# Nanobody mutations against Veillonella single-stranded DNA-binding protein

Target, single-stranded DNA-binding protein from Veillonella: MISQNEVHLAGWLVNDAVVGYTKDNREVAIFTMVTYRDNDREKKEYHRVVSLRNASEIGILKSGEGVHVWGTLHTRTYTTKNGIEKTVTEIVAHNVTMEM

Starting nanobody, numbered sequentially along the chain: QVQLVESGGGLVQPGGSLRLSCAASGSIFRPAISGWYRQAPGKQRELVAHIIGNRGINYADSVKGRFTISRDNAKNTVYLQMNSLKPEDTAVYYCNEEYIEWDLETLDLDGVTTSWGQGTQVTVSS

This is the structural model for those sequences.
Amino acid sequence: MISQNEVHLAGWLVNDAVVGYTKDNREVAIFTMVTYRDNDREKKEYHRVVSLRNASEIGILKSGEGVHVWGTLHTRTYTTKNGIEKTVTEIVAHNVTMEM
Amino acid sequence: QVQLVESGGGLVQPGGSLRLSCAASGSIFRPAISGWYRQAPGKQRELVAHIIGNRGINYADSVKGRFTISRDNAKNTVYLQMNSLKPEDTAVYYCNEEYIEWDLETLDLDGVTTSWGQGTQVTVSS
């Protein structure tokens, strides 16, 4: 069996996208998006999206814009200021398009 | 720490209009989602409308075409224009705002914080 990891989301940015840098100084665009579980507007699901591709283009996206994201789930661990290790899951996008 | 204050409720005849306002104070960030909920006597609170940024607008089916949600970011105020009001619109209307908190150092999502207003009464009666 060959493993598979693919995420496909359609939703809206809830914050303006930002351009940031990883610990390795790679430029990255980051935004949070919301989707509705079962298309129920009261069941909001928030997703962190990170793109190392086209960061400057993605970085101009604004809160409320509709987007379609294709990517993969990535899990990373980091250490807080208090020395606590945390594990987070994010979507690393290979494609982000605007929905009109 | 964010305080939401609703205004604009009142008594109105069927077919009338009201404009609700919800002003935010104490906030240093724009909300991710702003919305209006309502609760009629003996019923559970229900979503009326919400807006994501200035574009992602959603309405309950019962108010589509009659109510309009909007947001003025310069005034940190969200509005609900209610037209063609019906007796079944009688309720206490609450504004609600959700804020996304990020850890700016790690760029991780810290959480979602929710604020509610105190509510404003809307009564539609002959």

All structures and binding effects reported here were computed, not measured.

## 1. I52N + N54L + L109E

The starting nanobody, the first reference, had no reliable pose, so Ile52 and Asn54 in CDR2 and Leu109 in CDR3 had no assignable contacts. For this variant, the interface with the target was predicted to be weaker. Its pose was also uncertain, leaving the loss unexplained.

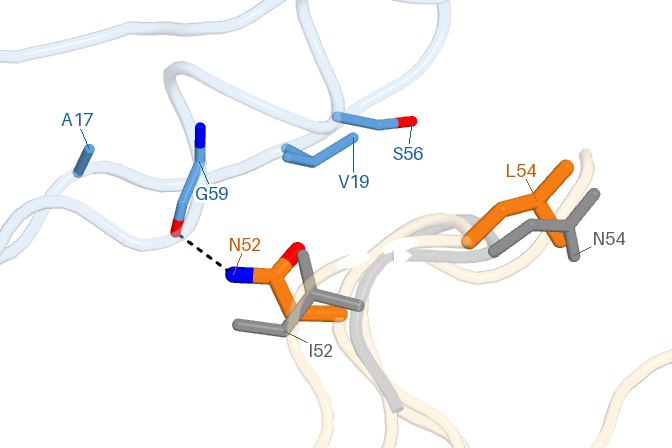
I52N + N54L near target Ala17, Val19, Ser56 and Gly59, with the old binder laid onto the new pose (old side chains gray, new orange, target blue). Each close-up shows one of several predicted models, with close polar atoms joined by dashes; the text counts only contacts that most of the models share.

## 2. R55K

Arg55 in CDR2, with no known partner, became another basic residue. The variant showed essentially unchanged predicted binding. Lys55 rested against target Gly64, but the mutation was not kept.

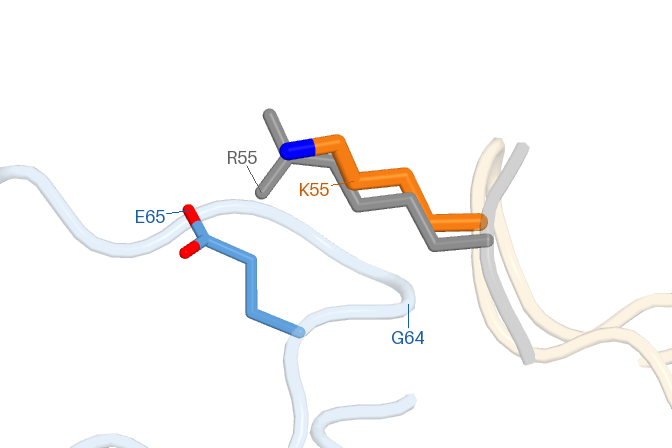
R55K with target Gly64 and Glu65.

## 3. A32S + I33A + N58R

Ala32 and Ile33 in CDR1 and Asn58 in CDR2 likewise lacked defined contacts. The variant's complex was predicted to be less tightly bound than the reference. No dependable pose emerged, and the three effects could not be separated.

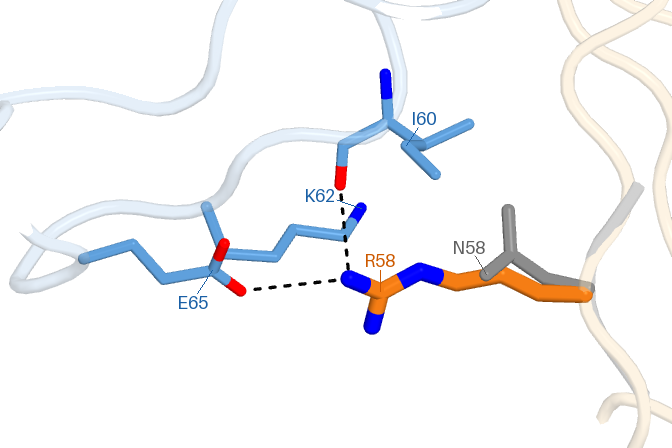
N58R near target Ile60, Lys62 and Glu65, with the old binder laid onto the new pose.

## 4. E98L + L107Y + L109H

These mutations replaced an acid and two leucines in CDR3, none with an established partner. The modelled interface was weaker. The variant's placement stayed uncertain and offered no explanation.

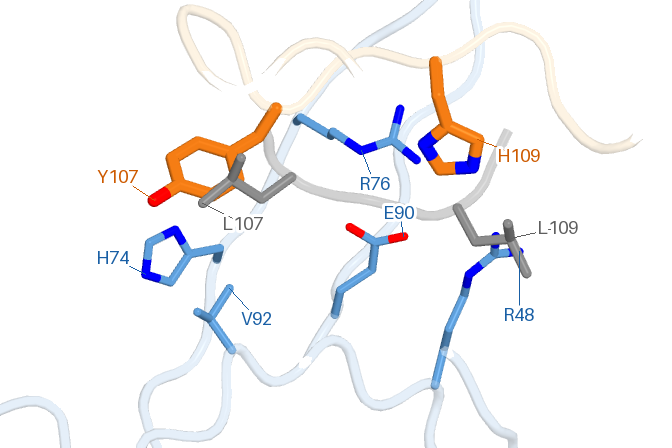
L107Y + L109H near target Arg48, His74, Arg76 and Glu90, with the old binder laid onto the new pose.

## 5. R55P

Arg55, still without assigned contacts, became a neutral, rigid proline. The variant showed about the same predicted binding. Pro55 only grazed target Gly64. As lysine had also made little difference, this side chain seemed unimportant in the starting design.

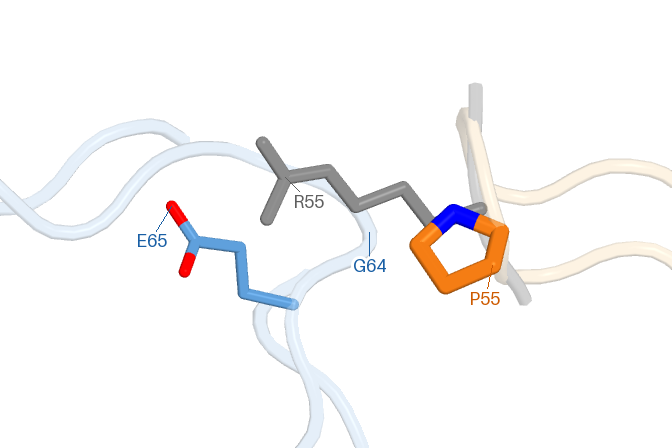
R55P with target Gly64 and Glu65.

## 6. D108E

Asp108 in CDR3, whose surroundings were undefined, was lengthened by one methylene. The complex was predicted to hold about as tightly as the reference. Glu108 packed against target Arg48 and Tyr78 and formed salt bridges with Arg48 and Arg76. It also approached target Glu90, whose like charge may have offset the attraction. Asp108 stayed.

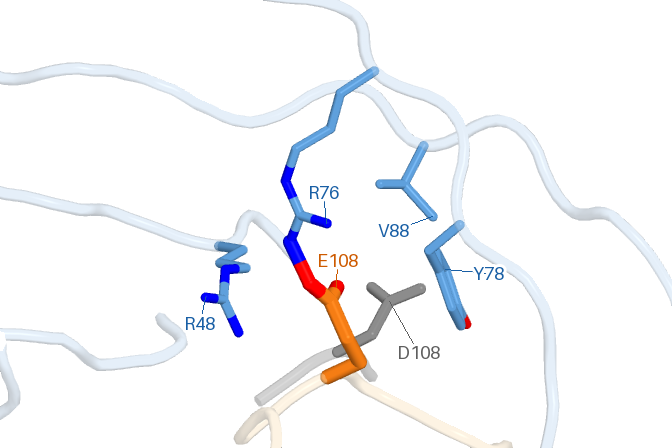
D108E with target Arg48, Arg76, Tyr78 and Val88.

## 7. I28T

Ile28 in CDR1, with no identifiable contact, became smaller and more polar. The interface was predicted to be no different. The pose remained unresolved, and the mutation was dropped.

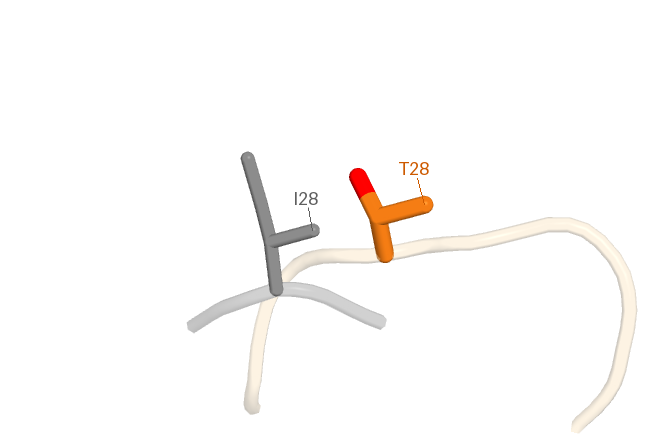
I28T, with no target residue close enough to draw.

## 8. N54Y

Asn54 in CDR2, also without a known partner, became aromatic. The variant showed similar computed binding. Tyr54 could not be placed reliably, and the starting design remained the reference.

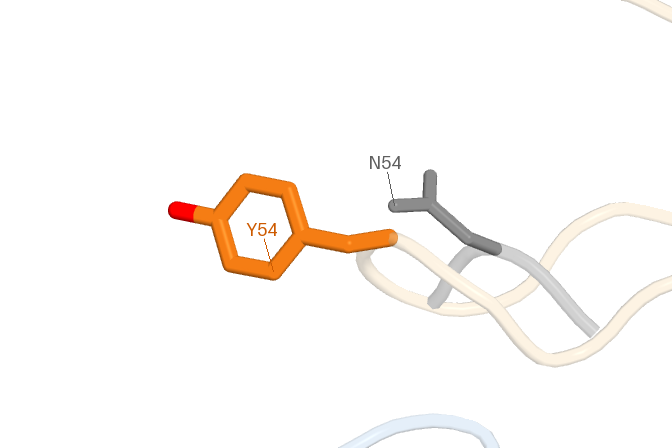
N54Y, with no target residue within drawing range.

## 9. N58D

Asn58 in CDR2, which had no defined contacts, gained a negative charge with little change in shape. The complex was predicted to be far more tightly bound, and this variant became the reference. The nanobody now had a credible pose, with Asp58 against target Trp12. The charge may have favored this orientation, but that contact alone did not explain so large a gain.

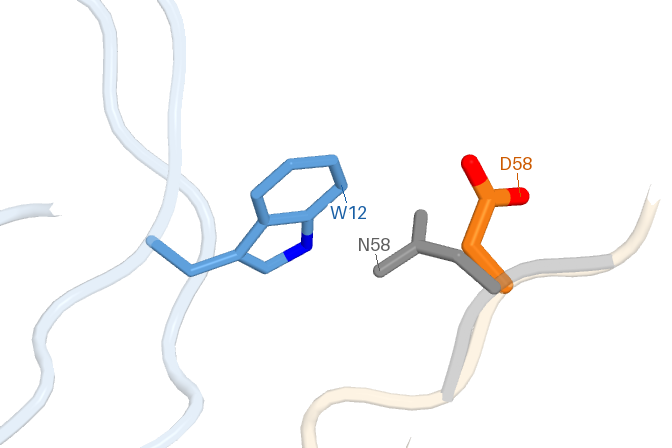
N58D with target Trp12, the old binder laid onto the new pose.

## 10. G56Y + D58E + I100R

In CDR2, Gly56 brushed target Trp12 and Gly64, and Asp58 lay against Trp12. Ile100 in CDR3 packed against target Val14 and Tyr46. For this variant, the predicted interface was far weaker. The pose was no longer reliable. A charge on the Val14–Tyr46 patch or a bulky ring replacing glycine could have been responsible, but neither was tested alone.

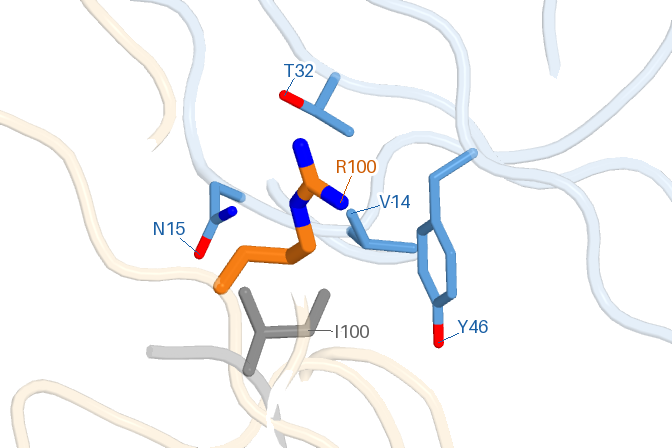
I100R with target Val14, Asn15, Thr32 and Tyr46.

## 11. D110E

Asp110 in CDR3, in marginal contact with target Lys86, became the longer acid. The variant showed better predicted binding and became the reference. Glu110 made no persistent target contact, so the contacts did not account for the improvement.

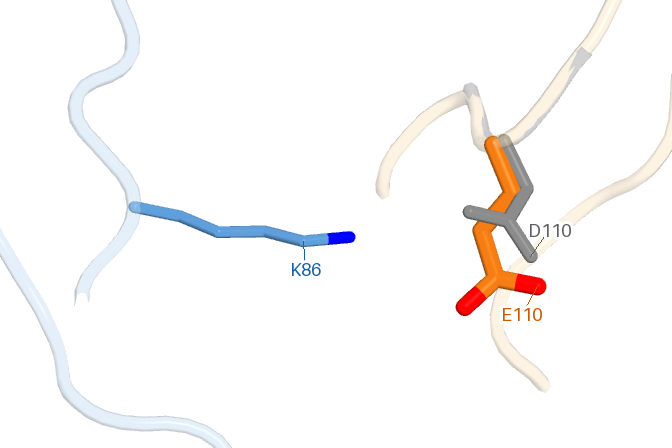
D110E with target Lys86.

## 12. I33R + H50R + R55L

Ile33 in CDR1 packed against target Val14, Val34, Lys44 and Tyr46. In CDR2, His50 lay against target Trp12 and Tyr36, hydrogen-bonding to the latter. Arg55 touched target Lys62, Gly64 and Glu65, forming a salt bridge with Glu65.

The complex was predicted to be far less tightly bound than the reference, and it lost its defined pose. Two long cations probably suited this largely hydrophobic surface poorly, especially near target Lys44, while Leu55 could not keep the salt bridge. Their separate costs were unknown.

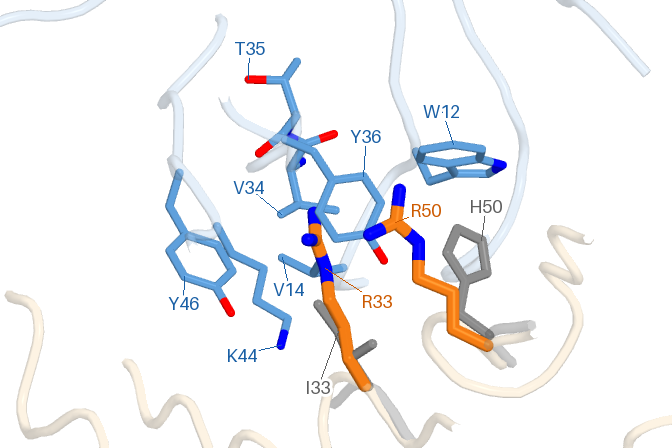
I33R + H50R with target Trp12, Val14, Val34, Tyr36, Lys44 and Tyr46, the variant laid onto the earlier design's pose.

## 13. I33K + I52F + R55L

Ile33 and Arg55 had the contacts just described, and Ile52 in CDR2 nestled against target Trp12, Val14 and Gly64. The modelled interface was much weaker, with no trustworthy pose. Phe52 may have been too bulky. However, this step shared both a cation at 33 and R55L with step 12, so no single cause could be assigned.

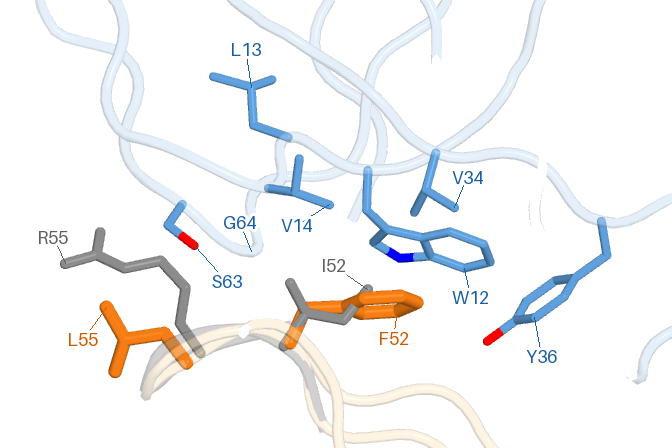
I52F + R55L with target Trp12, Val14, Ser63 and Gly64, the variant laid onto the earlier design's pose.

## 14. I52T

Ile52, against target Trp12, Val14 and Gly64, became a smaller, polar residue that retained its branching. The variant showed far poorer predicted binding. Thr52 kept Val14 and Gly64 but lost Trp12.

Elsewhere, nanobody Ile33 lost its packing with target Tyr46, Tyr37 its hydrogen bond to target Lys44, and Arg45 its packing with target Glu42. New contacts to target Arg41, packing from His50 and a salt bridge from Asp58, did not compensate. Isoleucine's hydrophobic fit against Trp12 probably helped seat the whole nanobody.

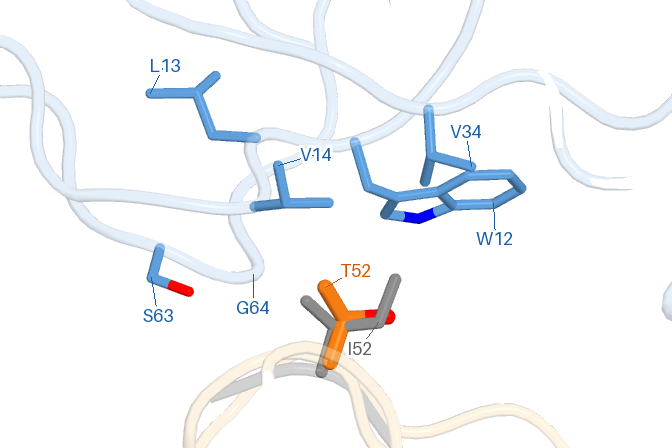
I52T with target Trp12, Val14, Val34 and Gly64.

## 15. D58E + W102Y + L109I

Asp58 lay against target Trp12. In CDR3, Trp102 covered target Val14, Asn15 and Thr32, and Leu109 packed against target Tyr46. The complex was predicted to be more tightly bound, and this variant became the reference.

Glu58 and Ile109 kept their predecessors' partners. Tyr102 touched only Thr32 but hydrogen-bonded to it. Nanobody Ala32 gained packing with target Val14, as did Glu98 with target Tyr46, and Glu105 formed a salt bridge with target Lys81. Meanwhile, Ile33 lost target Val34 and Tyr46, and Ile100 lost Val14. The new polar contacts may have outweighed those losses, though no mutation could be credited individually. D58E alone now seemed an unlikely cause of the loss in step 10.

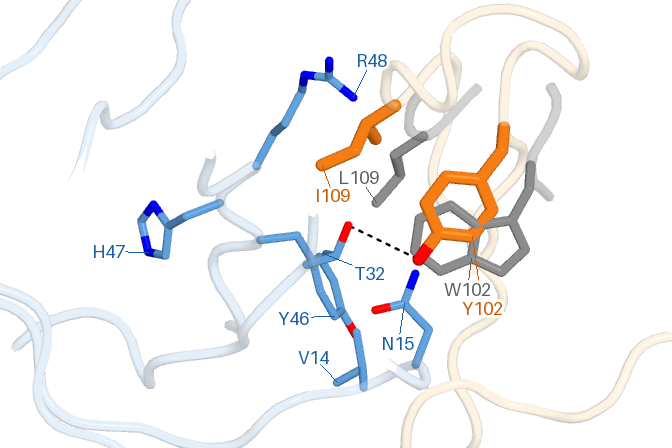
W102Y + L109I with target Val14, Asn15, Thr32 and Tyr46.

## 16. I100L

Ile100 in CDR3, now touching only target Tyr46, became its isomer. The predicted interface was about as strong as before. Leu100 kept the contact, suggesting that either branching pattern fitted. Ile100 was retained.

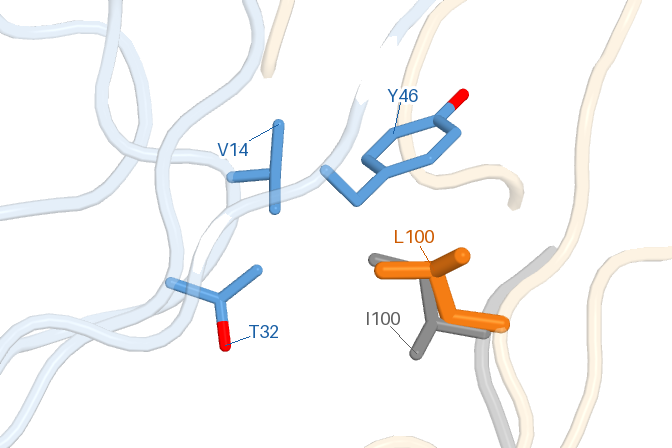
I100L with target Val14, Thr32 and Tyr46.

## The final design and what the target favors

The best design came from step 15 and carried N58E + W102Y + L109I + D110E relative to the start: QVQLVESGGGLVQPGGSLRLSCAASGSIFRPAISGWYRQAPGKQRELVAHIIGNRGIEYADSVKGRFTISRDNAKNTVYLQMNSLKPEDTAVYYCNEEYIEYDLETLDIEGVTTSWGQGTQVTVSS

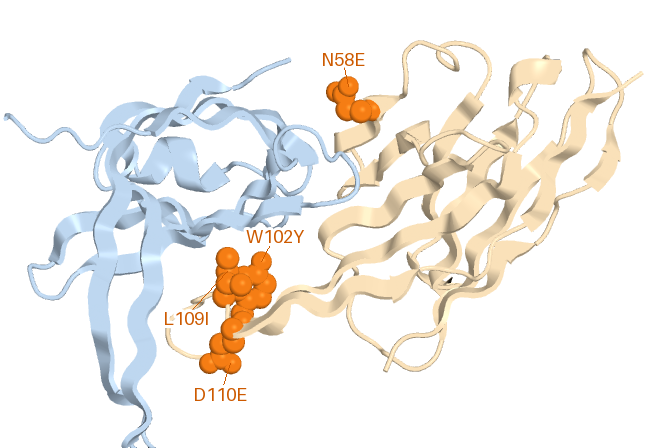
The final complex, with the target pale blue, the nanobody pale orange and side chains differing from the start as orange spheres.

Its modelled interface was confident, and its predicted binding was far better than the start's.

The predictions favored hydrophobic and aromatic packing across the target's strands. Ile52 against target Trp12 and Val14 had the clearest support, and His50 met target Trp12 and Tyr36. Ile100, Ile109 and Val112 gathered around target Tyr46, with leucine also tolerated at 100. Tyr102 supplied a hydroxyl for target Thr32.

They also favored acids: aspartate or glutamate at 58, and glutamate over aspartate at 110. In the final model, nanobody Glu98 paired with target Lys44, Glu105 with Lys81, Asp108 with Arg48 and Arg76, and Glu110 with Lys86, although Asp108 sat near target Glu90. Nanobody Arg55 and framework Arg45 met target Glu65 and Glu42. Framework Tyr37 hydrogen-bonded to target Arg41 and Lys44, and the backbone at 106 and 107 to target Arg48. Most of these contacts were never tested individually.

The predictions argued most directly against a small polar residue at 52. Cations at 33, 50 or 100, aromatic rings at 52 or 56, and leucine at 55 were also suspect, but appeared only in combinations.